Designing a minibinder against an Actinokineospora hydrolase

This site on an alpha/beta fold hydrolase from Actinokineospora posed a mixed chemical problem: a strand whose backbone needed hydrogen-bond partners, flanked by helices carrying both nonpolar and charged side chains. All structures and outcomes here were computed rather than measured, and real binding may differ.

Target sequence: MDYWRYPAIADDVSSALDGARQAIGVSLGAGALSNLISRSPDTLDRVVLMLPAALTKPRPPASAAHVLEMSTAALNGDRERLRALVAADAPGGLDDYVDDRTDALLRLGPALDAVATQIPVPDPAALLHVSAEILVVAATGDLLHPAETAHEAVAAFPKATLVQFDSPAPMVTHRRELRALLVDFLGVPSAG

Starting binder, 82 residues: MSDDDFDEDFLEDLLDDLADSDDDDDDSLLVIKFAFPDPDDGGLRVTTINLKKGEKVKPPFTPSTLDVLRGGLWFVIILQRR

Predicted starting complex, target first:
């Protein structure tokens, strides 16, 4: 069986926890953490789902089409086409970011293609008992990580909070704000 | 450094801030694990960093790890205070 399935990835994440109770998952990592806690709802205390790609439903049609074009370009090694697709979603003037993301997608290649249509948590009822506090971080205008998925997460988890940035690349355009948010959510409160 | 687009500084600052947030114990330890895809090995690669309160993250991150963060590519960061 191909490793690039959410349950297999989540099993590896679970093995790495070793008693840890906090985690951040980015993109597919958010899906992997969602799968993990859907099956083990009391394992984590605080989870950040950053730029979730999918959760319980298929991607919206525009996102699904965009991801298919990206995965096809990556499998063909068509860097020029892949770069154009990445640039279409990026803020202007960020050529280094566009190049870095393009090269990372090429490196993923078959792994990206394998997970592109998978649903991390096919049964949303499994999320109703998750005890973790969930912070969902979303972009605006990133077709690879549609805001609809983040909104779905806020509705599905009992203890979820959403922060959505007005940017397709908040990890670059809102770095100070994102860092402060993560420190506040994951940091140790001052002892009283 | 002339280019502010590198995500390495973001991760270093975040982890430094998280390690410094424990006000209970100057001997506290933050254990950080990065799990990211390794398509060549067909699984996850896990790297572990241990930070005491007040220590700075040394820049051990490969460009491919930073590209995942900047590009929205998937990874998992696991955090444990000991």
């Amino acid at each position: 069986m191909d490793y690039w399935r959410y349950p297999a990835i989540a099993d590896d994440v679970s093995s790495a926890l070793d008693g840890a109770r906090q985690a951040i998952g980015v993109s597919l990592g958010a899906g992997a953490l969602s799968n993990l806690i859907s099956r083990s709802p009391d394992t984590l205390d605080r989870v950040v789902l950053m730029l979730p790609a999918a959760l319980t439903k298929p991607r919206p049609p525009a996102s699904a089409a965009h991801v298919l074009e990206m995965s096809t370009a990556a499998l063909n090694g068509d860097r020029e086409r892949l770069r154009a697709l990445v640039a279409a979603d990026a803020p202007g003037g960020l050529d280094d970011y566009v190049d870095d993301r393009t090269d990372a997608l090429l490196r993923l290649g078959p792994a990206l293609d394998a997970v592109a249509t998978q649903i991390p948590v096919p049964d949303p009822a499994a999320l109703l008992h998750v005890s973790a506090e969930i912070l969902v971080v979303a972009a605006t205008g990133d077709l690879l990580h549609p805001a609809e998925t983040a909104h779905e997460a806020v509705a599905a988890f009992p203890k979820a909070t959403l922060v959505q940035f007005d940017s397709p690349a908040p990890m670059v355009t809102h770095r100070r704000e994102l860092r402060a948010l993560l420190v506040d959510f994951l940091g140790v409160p001052s002892a009283g | 450094m002339s280019d502010d687009d590198f995500d390495e500084d973001f991760l270093e600052d975040l982890l430094d801030d998280l390690a410094d947030s424990d006000d209970d114990d100057d001997d506290s330890l933050l254990v950080i694990k990065f799990a990211f895809p390794d398509p060549d090995d067909g699984g996850l690669r896990v790297t572990t960093i241990n930070l005491k309160k007040g220590e700075k993250v040394k820049p051990p991150f490969t460009p491919s790890t930073l590209d995942v963060l900047r590009g929205g590519l998937w990874f998992v960061i696991i955090l444990q205070r000991r």

Initially, the binder's third strand and the preceding loop paired with target Gln22, Ile24 and Val26, while its first helix lay along the target helix running from Arg175 to Leu186. Each step made substitutions in the baseline, the best binder so far.

In step 1, the binder bearing Pro39Ile + Arg81Tyr was predicted to outperform the start and became the baseline. Loop residue Ile39 touched target Trp4 and Leu108, as proline had. On the third strand, Tyr81 stayed against target Val188 but lost arginine's hydrogen bond to the Leu186 backbone. Either side chain may have suited its nonpolar neighbours better.

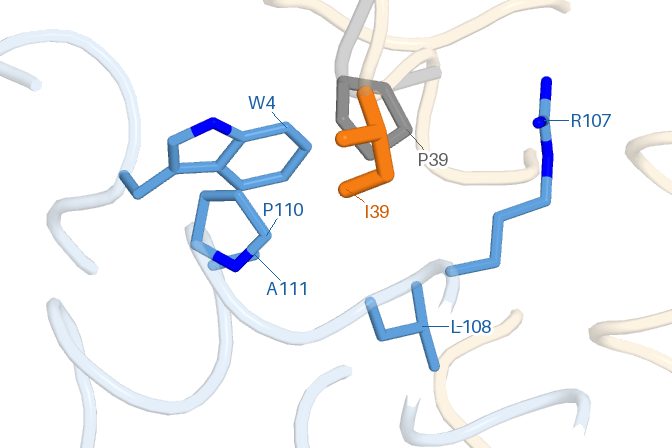
Pro39Ile, with the old side chain gray, the new one orange, and target residues including Trp4 and Leu108 blue. Here and below, any dashes link polar atoms that lie close in one sampled model; the text goes by what most predictions agree on, which may be fewer bonds.

In step 2, the Phe10Lys + Gln80Ser variant's predicted engagement with the target faded. On the first helix, Phe10 had rested against target Arg175, Leu178 and Arg179. Lysine reached target Met171 but left Leu178 and Arg179, and its charge probably suited this arginine-lined patch poorly. Ser80 lost a hydrogen bond to the target's Gly19 backbone.

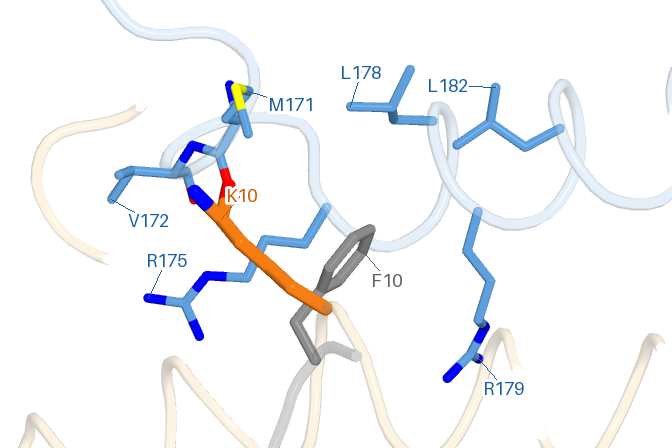
Phe10Lys near target Met171, Arg175, Leu178 and Arg179.

For the Leu73Ala + Ile77Pro variant of step 3, the interface was modelled to bind worse. Alanine in the binder's loop no longer reached target Leu105 and Leu108. Pro77 kept a backbone hydrogen bond with target Ile24, although proline lacks an amide hydrogen and generally fits strands badly. Either substitution could have been responsible.

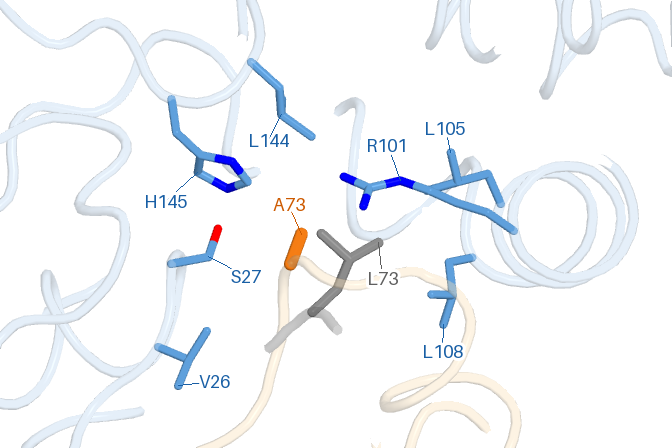
Leu73Ala near target Val26, Ser27, Leu105 and Leu108.

Versus the baseline, Leu44Gln + Leu79Phe in step 4 was expected to bind worse. On the second strand, polar glutamine gave up leucine's contacts with target Ile9 and Asp12. Phe79 kept its strand pairing and spread across target Gln22, Ala23 and Ile24, so the loss at binder position 44 may have outweighed that added packing.

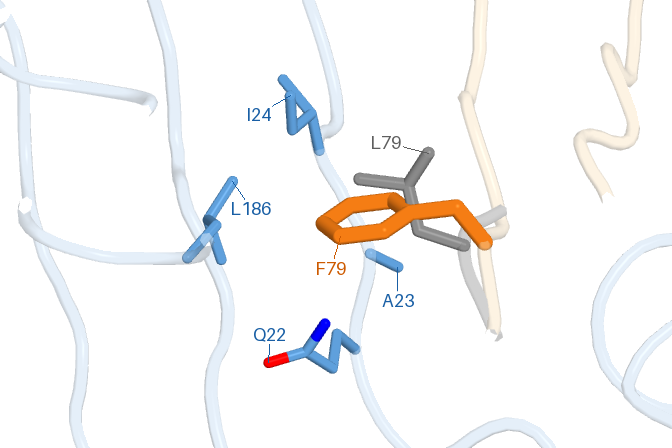
Leu79Phe beside target Gln22, Ala23, Ile24 and Leu186.

In step 5, Ile39Pro + Val68Phe + Gly71Phe left the complex's computed stability about unchanged and was not kept. Restoring proline lost packing against target Trp4 and Leu108. On the second helix, Phe68 met target Arg107 and Leu108, while Phe71 met Tyr97, Asp100 and Arg101 but lost a backbone hydrogen bond. Gains and losses may have cancelled.

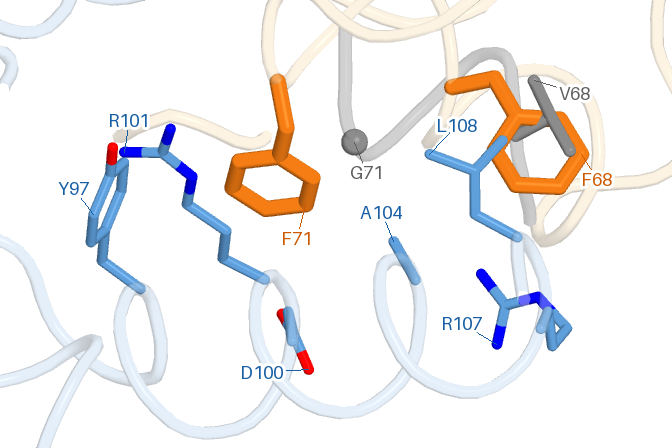
Gly71Phe and Val68Phe near target Tyr97, Arg101, Arg107 and Leu108.

In step 6, the binder bearing Phe10Gly + Leu73Arg + Ile77Val was predicted to underperform the baseline. Glycine removed the ring's packing on the target helix, and Arg73 put a positive charge near target Arg107. Val77 preserved the contacts with target Ile24, making the other two substitutions likelier causes.

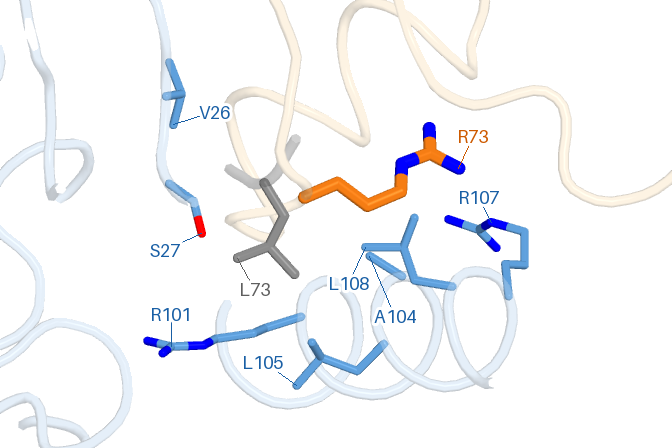
Leu73Arg near target Ala104, Arg107 and Leu108.

In step 7, the Leu14Tyr + Leu73Ser variant's modelled engagement fell sharply. On the first helix, Tyr14 touched target Arg179 and Leu182 as leucine had, whereas small, polar Ser73 left target Leu105 and only grazed Leu108. Lost nonpolar packing again seemed plausible, though tyrosine's bulk might have added to the cost.

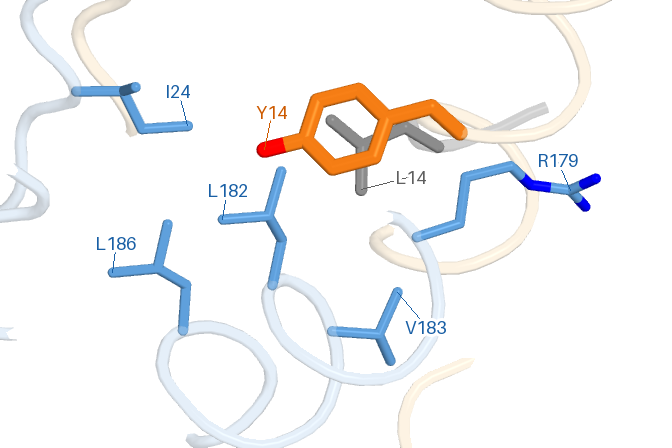
Leu14Tyr near target Arg179, Leu182 and Val183.

For the Phe10Ile + Gly72Ala variant of step 8, the interface was expected to bind worse. Ile10 held on to target Arg175 and Leu178 but lost Arg179, suggesting that hydrophobicity alone could not replace the ring. Binder loop position 72 made only glancing contact either way, although alanine may have restricted its backbone.

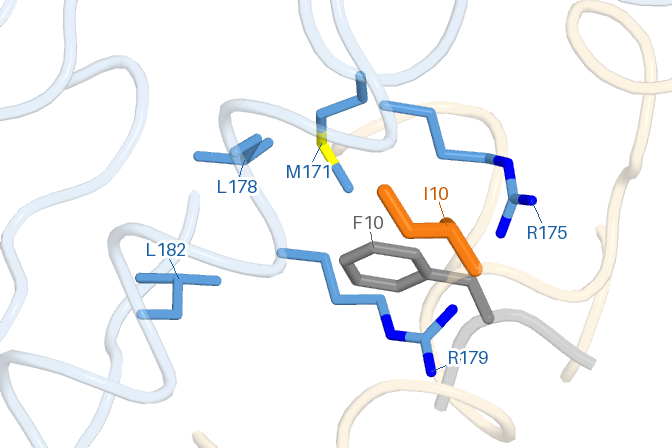
Phe10Ile near target Arg175, Leu178 and Arg179.

Versus the baseline, Asp7Tyr + Phe75Gly + Gln80Glu in step 9 was predicted to bind better, and all three were carried forward. On the first helix, Tyr7 traded a salt bridge with target Arg175 for packing on target Tyr97 and Met171 and hydrogen bonds to Tyr97 and Arg101. Gly75 lost side-chain contact with target Val26 but kept the backbone pairing, and Glu80 stayed against target Ala20. Tyrosine's new contacts offered the simplest explanation, though its effect was not isolated.

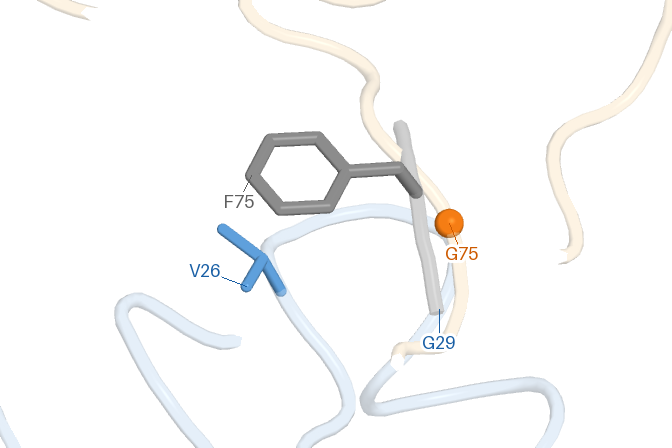
Phe75Gly beside target Val26 and Gly29.

In step 10, Asp13Glu + Asp26Pro left predicted stability much the same, so the baseline stood. On the first helix, the longer Glu13 kept the salt bridge with target Arg179 and added one with Arg175, while binder loop position 26 still had no lasting contact. Surface salt bridges often gain little because water competes for the charges.

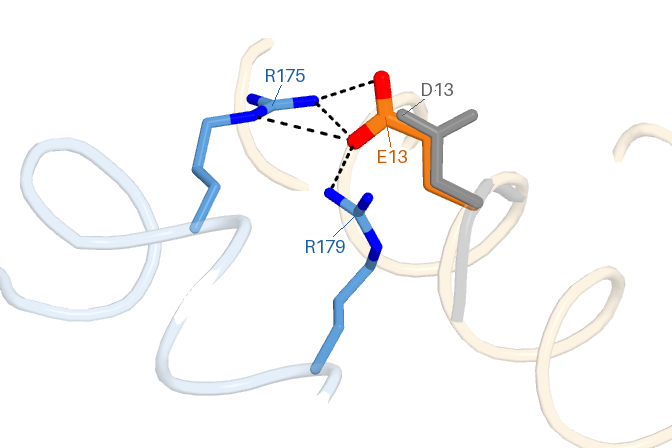
Asp13Glu beside target Arg175 and Arg179.

In step 11, the binder bearing Tyr7Phe + Asp22Glu was modelled to perform like the baseline and was set aside. Phe7 lost the hydrogen bonds but still lay against target Tyr97 and Met171, suggesting that the ring mattered more than its hydroxyl. Loop residue Glu22 only brushed target Val188, where aspartate had packed.

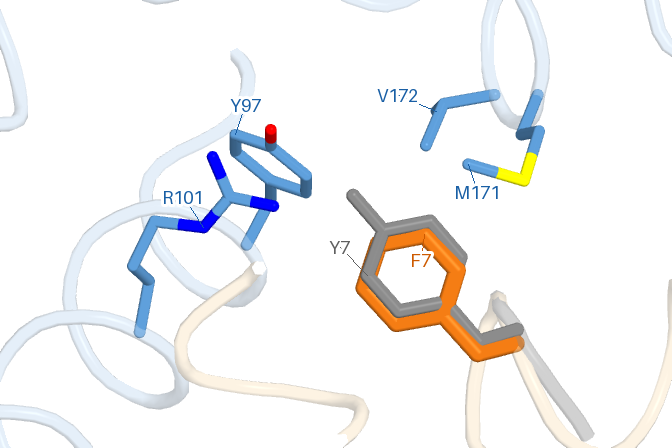
Tyr7Phe near target Tyr97, Arg101 and Met171.

In step 12, the Phe6Tyr + Asp13Glu + Gly71Ala variant's expected engagement remained steady, and it was not adopted. Tyr6 kept the first helix's contacts with target Tyr97 and Val172, Glu13 again bridged both target arginines, and Ala71 met target Leu105. Contacts lost at target Leu186 and Val188 may have offset these additions.

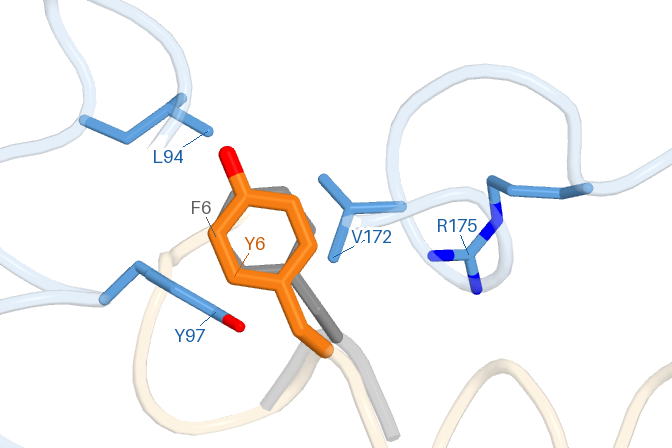
Phe6Tyr near target Leu94, Tyr97 and Val172.

For the Phe10Leu + Val68Ile + Glu80Arg variant of step 13, the interface was predicted to bind far worse. Leu10 touched target Arg179 and Leu182 but left Met171, Arg175 and Leu178. The binder shifted, and its Phe6 left target Tyr97 and Val172. Ile68 gained packing on target Leu108 and Arg80 a salt bridge with target Asp18, but these apparently could not compensate. Phe10 may have been anchoring the helix.

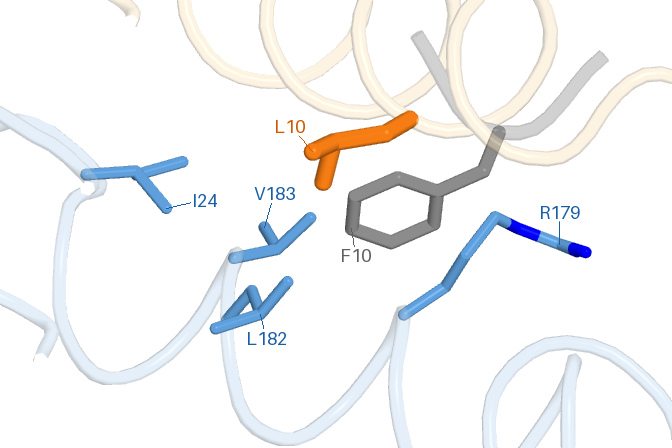
Phe10Leu, with the old binder laid onto the new pose, near target Ile24, Arg179 and Leu182.

Versus the baseline, Val76Trp + Tyr81Asn in step 14 was computed to bind far worse. On the third strand, Val76 had nestled among target Val13, Gly29 and Leu33. Tryptophan also reached target Ile9 and Ala32, but may have crowded the space. Asn81 lost tyrosine's contacts with target Gly187 and Val188, another possible cause.

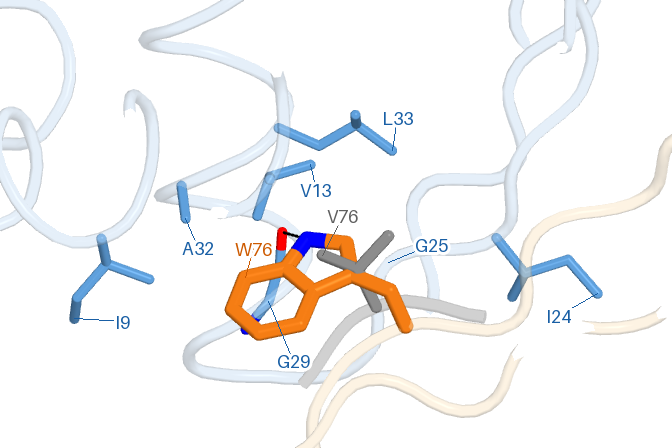
Val76Trp among target Ile9, Val13, Gly29, Ala32 and Leu33.

In step 15, Ser21Asn + Leu44Pro + Gly75Glu was predicted to destabilize the complex greatly. At the end of the first helix, Asn21 lost serine's hydrogen bond to the target's Val188 backbone. Pro44 exchanged target Val13 for Tyr3 and may have distorted its own strand. Glu75 stayed paired with target Val26 but brought charge beside that nonpolar residue. Binder Tyr7 also lost its hydrogen bonds, and no single cause could be assigned.

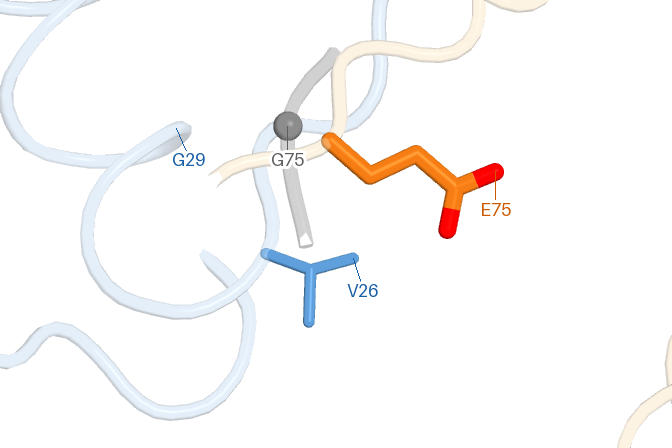
Gly75Glu beside target Val26 and Gly29.

The best design came from step 9. It carried Asp7Tyr + Pro39Ile + Phe75Gly + Gln80Glu + Arg81Tyr and was predicted to bind far better than the start, with a confidently modelled interface.

Final binder: MSDDDFYEDFLEDLLDDLADSDDDDDDSLLVIKFAFPDIDDGGLRVTTINLKKGEKVKPPFTPSTLDVLRGGLWGVIILEYR

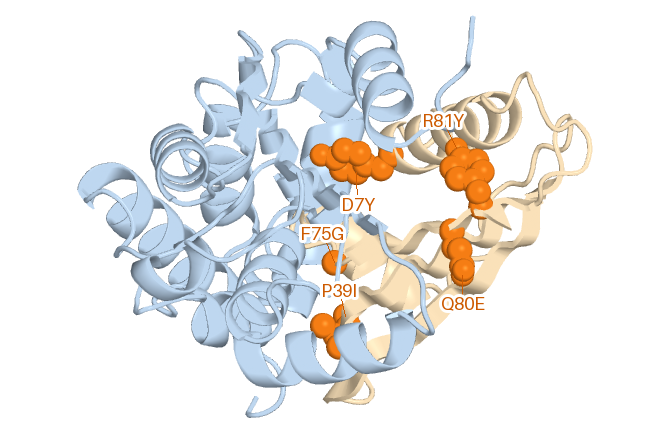
The final complex, with the target pale blue, the binder pale orange and side chains differing from the start as orange spheres.

The predictions favored aromatic rings at binder positions 6, 7 and 10, covering target Tyr97, Met171, Val172 and Leu178, with acidic residues at 13 and 17 facing target Arg179. They also favored backbone pairing through binder positions 75, 77 and 79, supported by nonpolar Leu44, Leu73 and compact Val76, with Tyr81 against target Val188. Every variant replacing binder Phe10, Leu44 or Leu73 fared worse, although always alongside other substitutions. With that caveat, the predictions argued against shrinking or polarizing those side chains, putting proline in the strands, or placing positive charge near the target's arginines.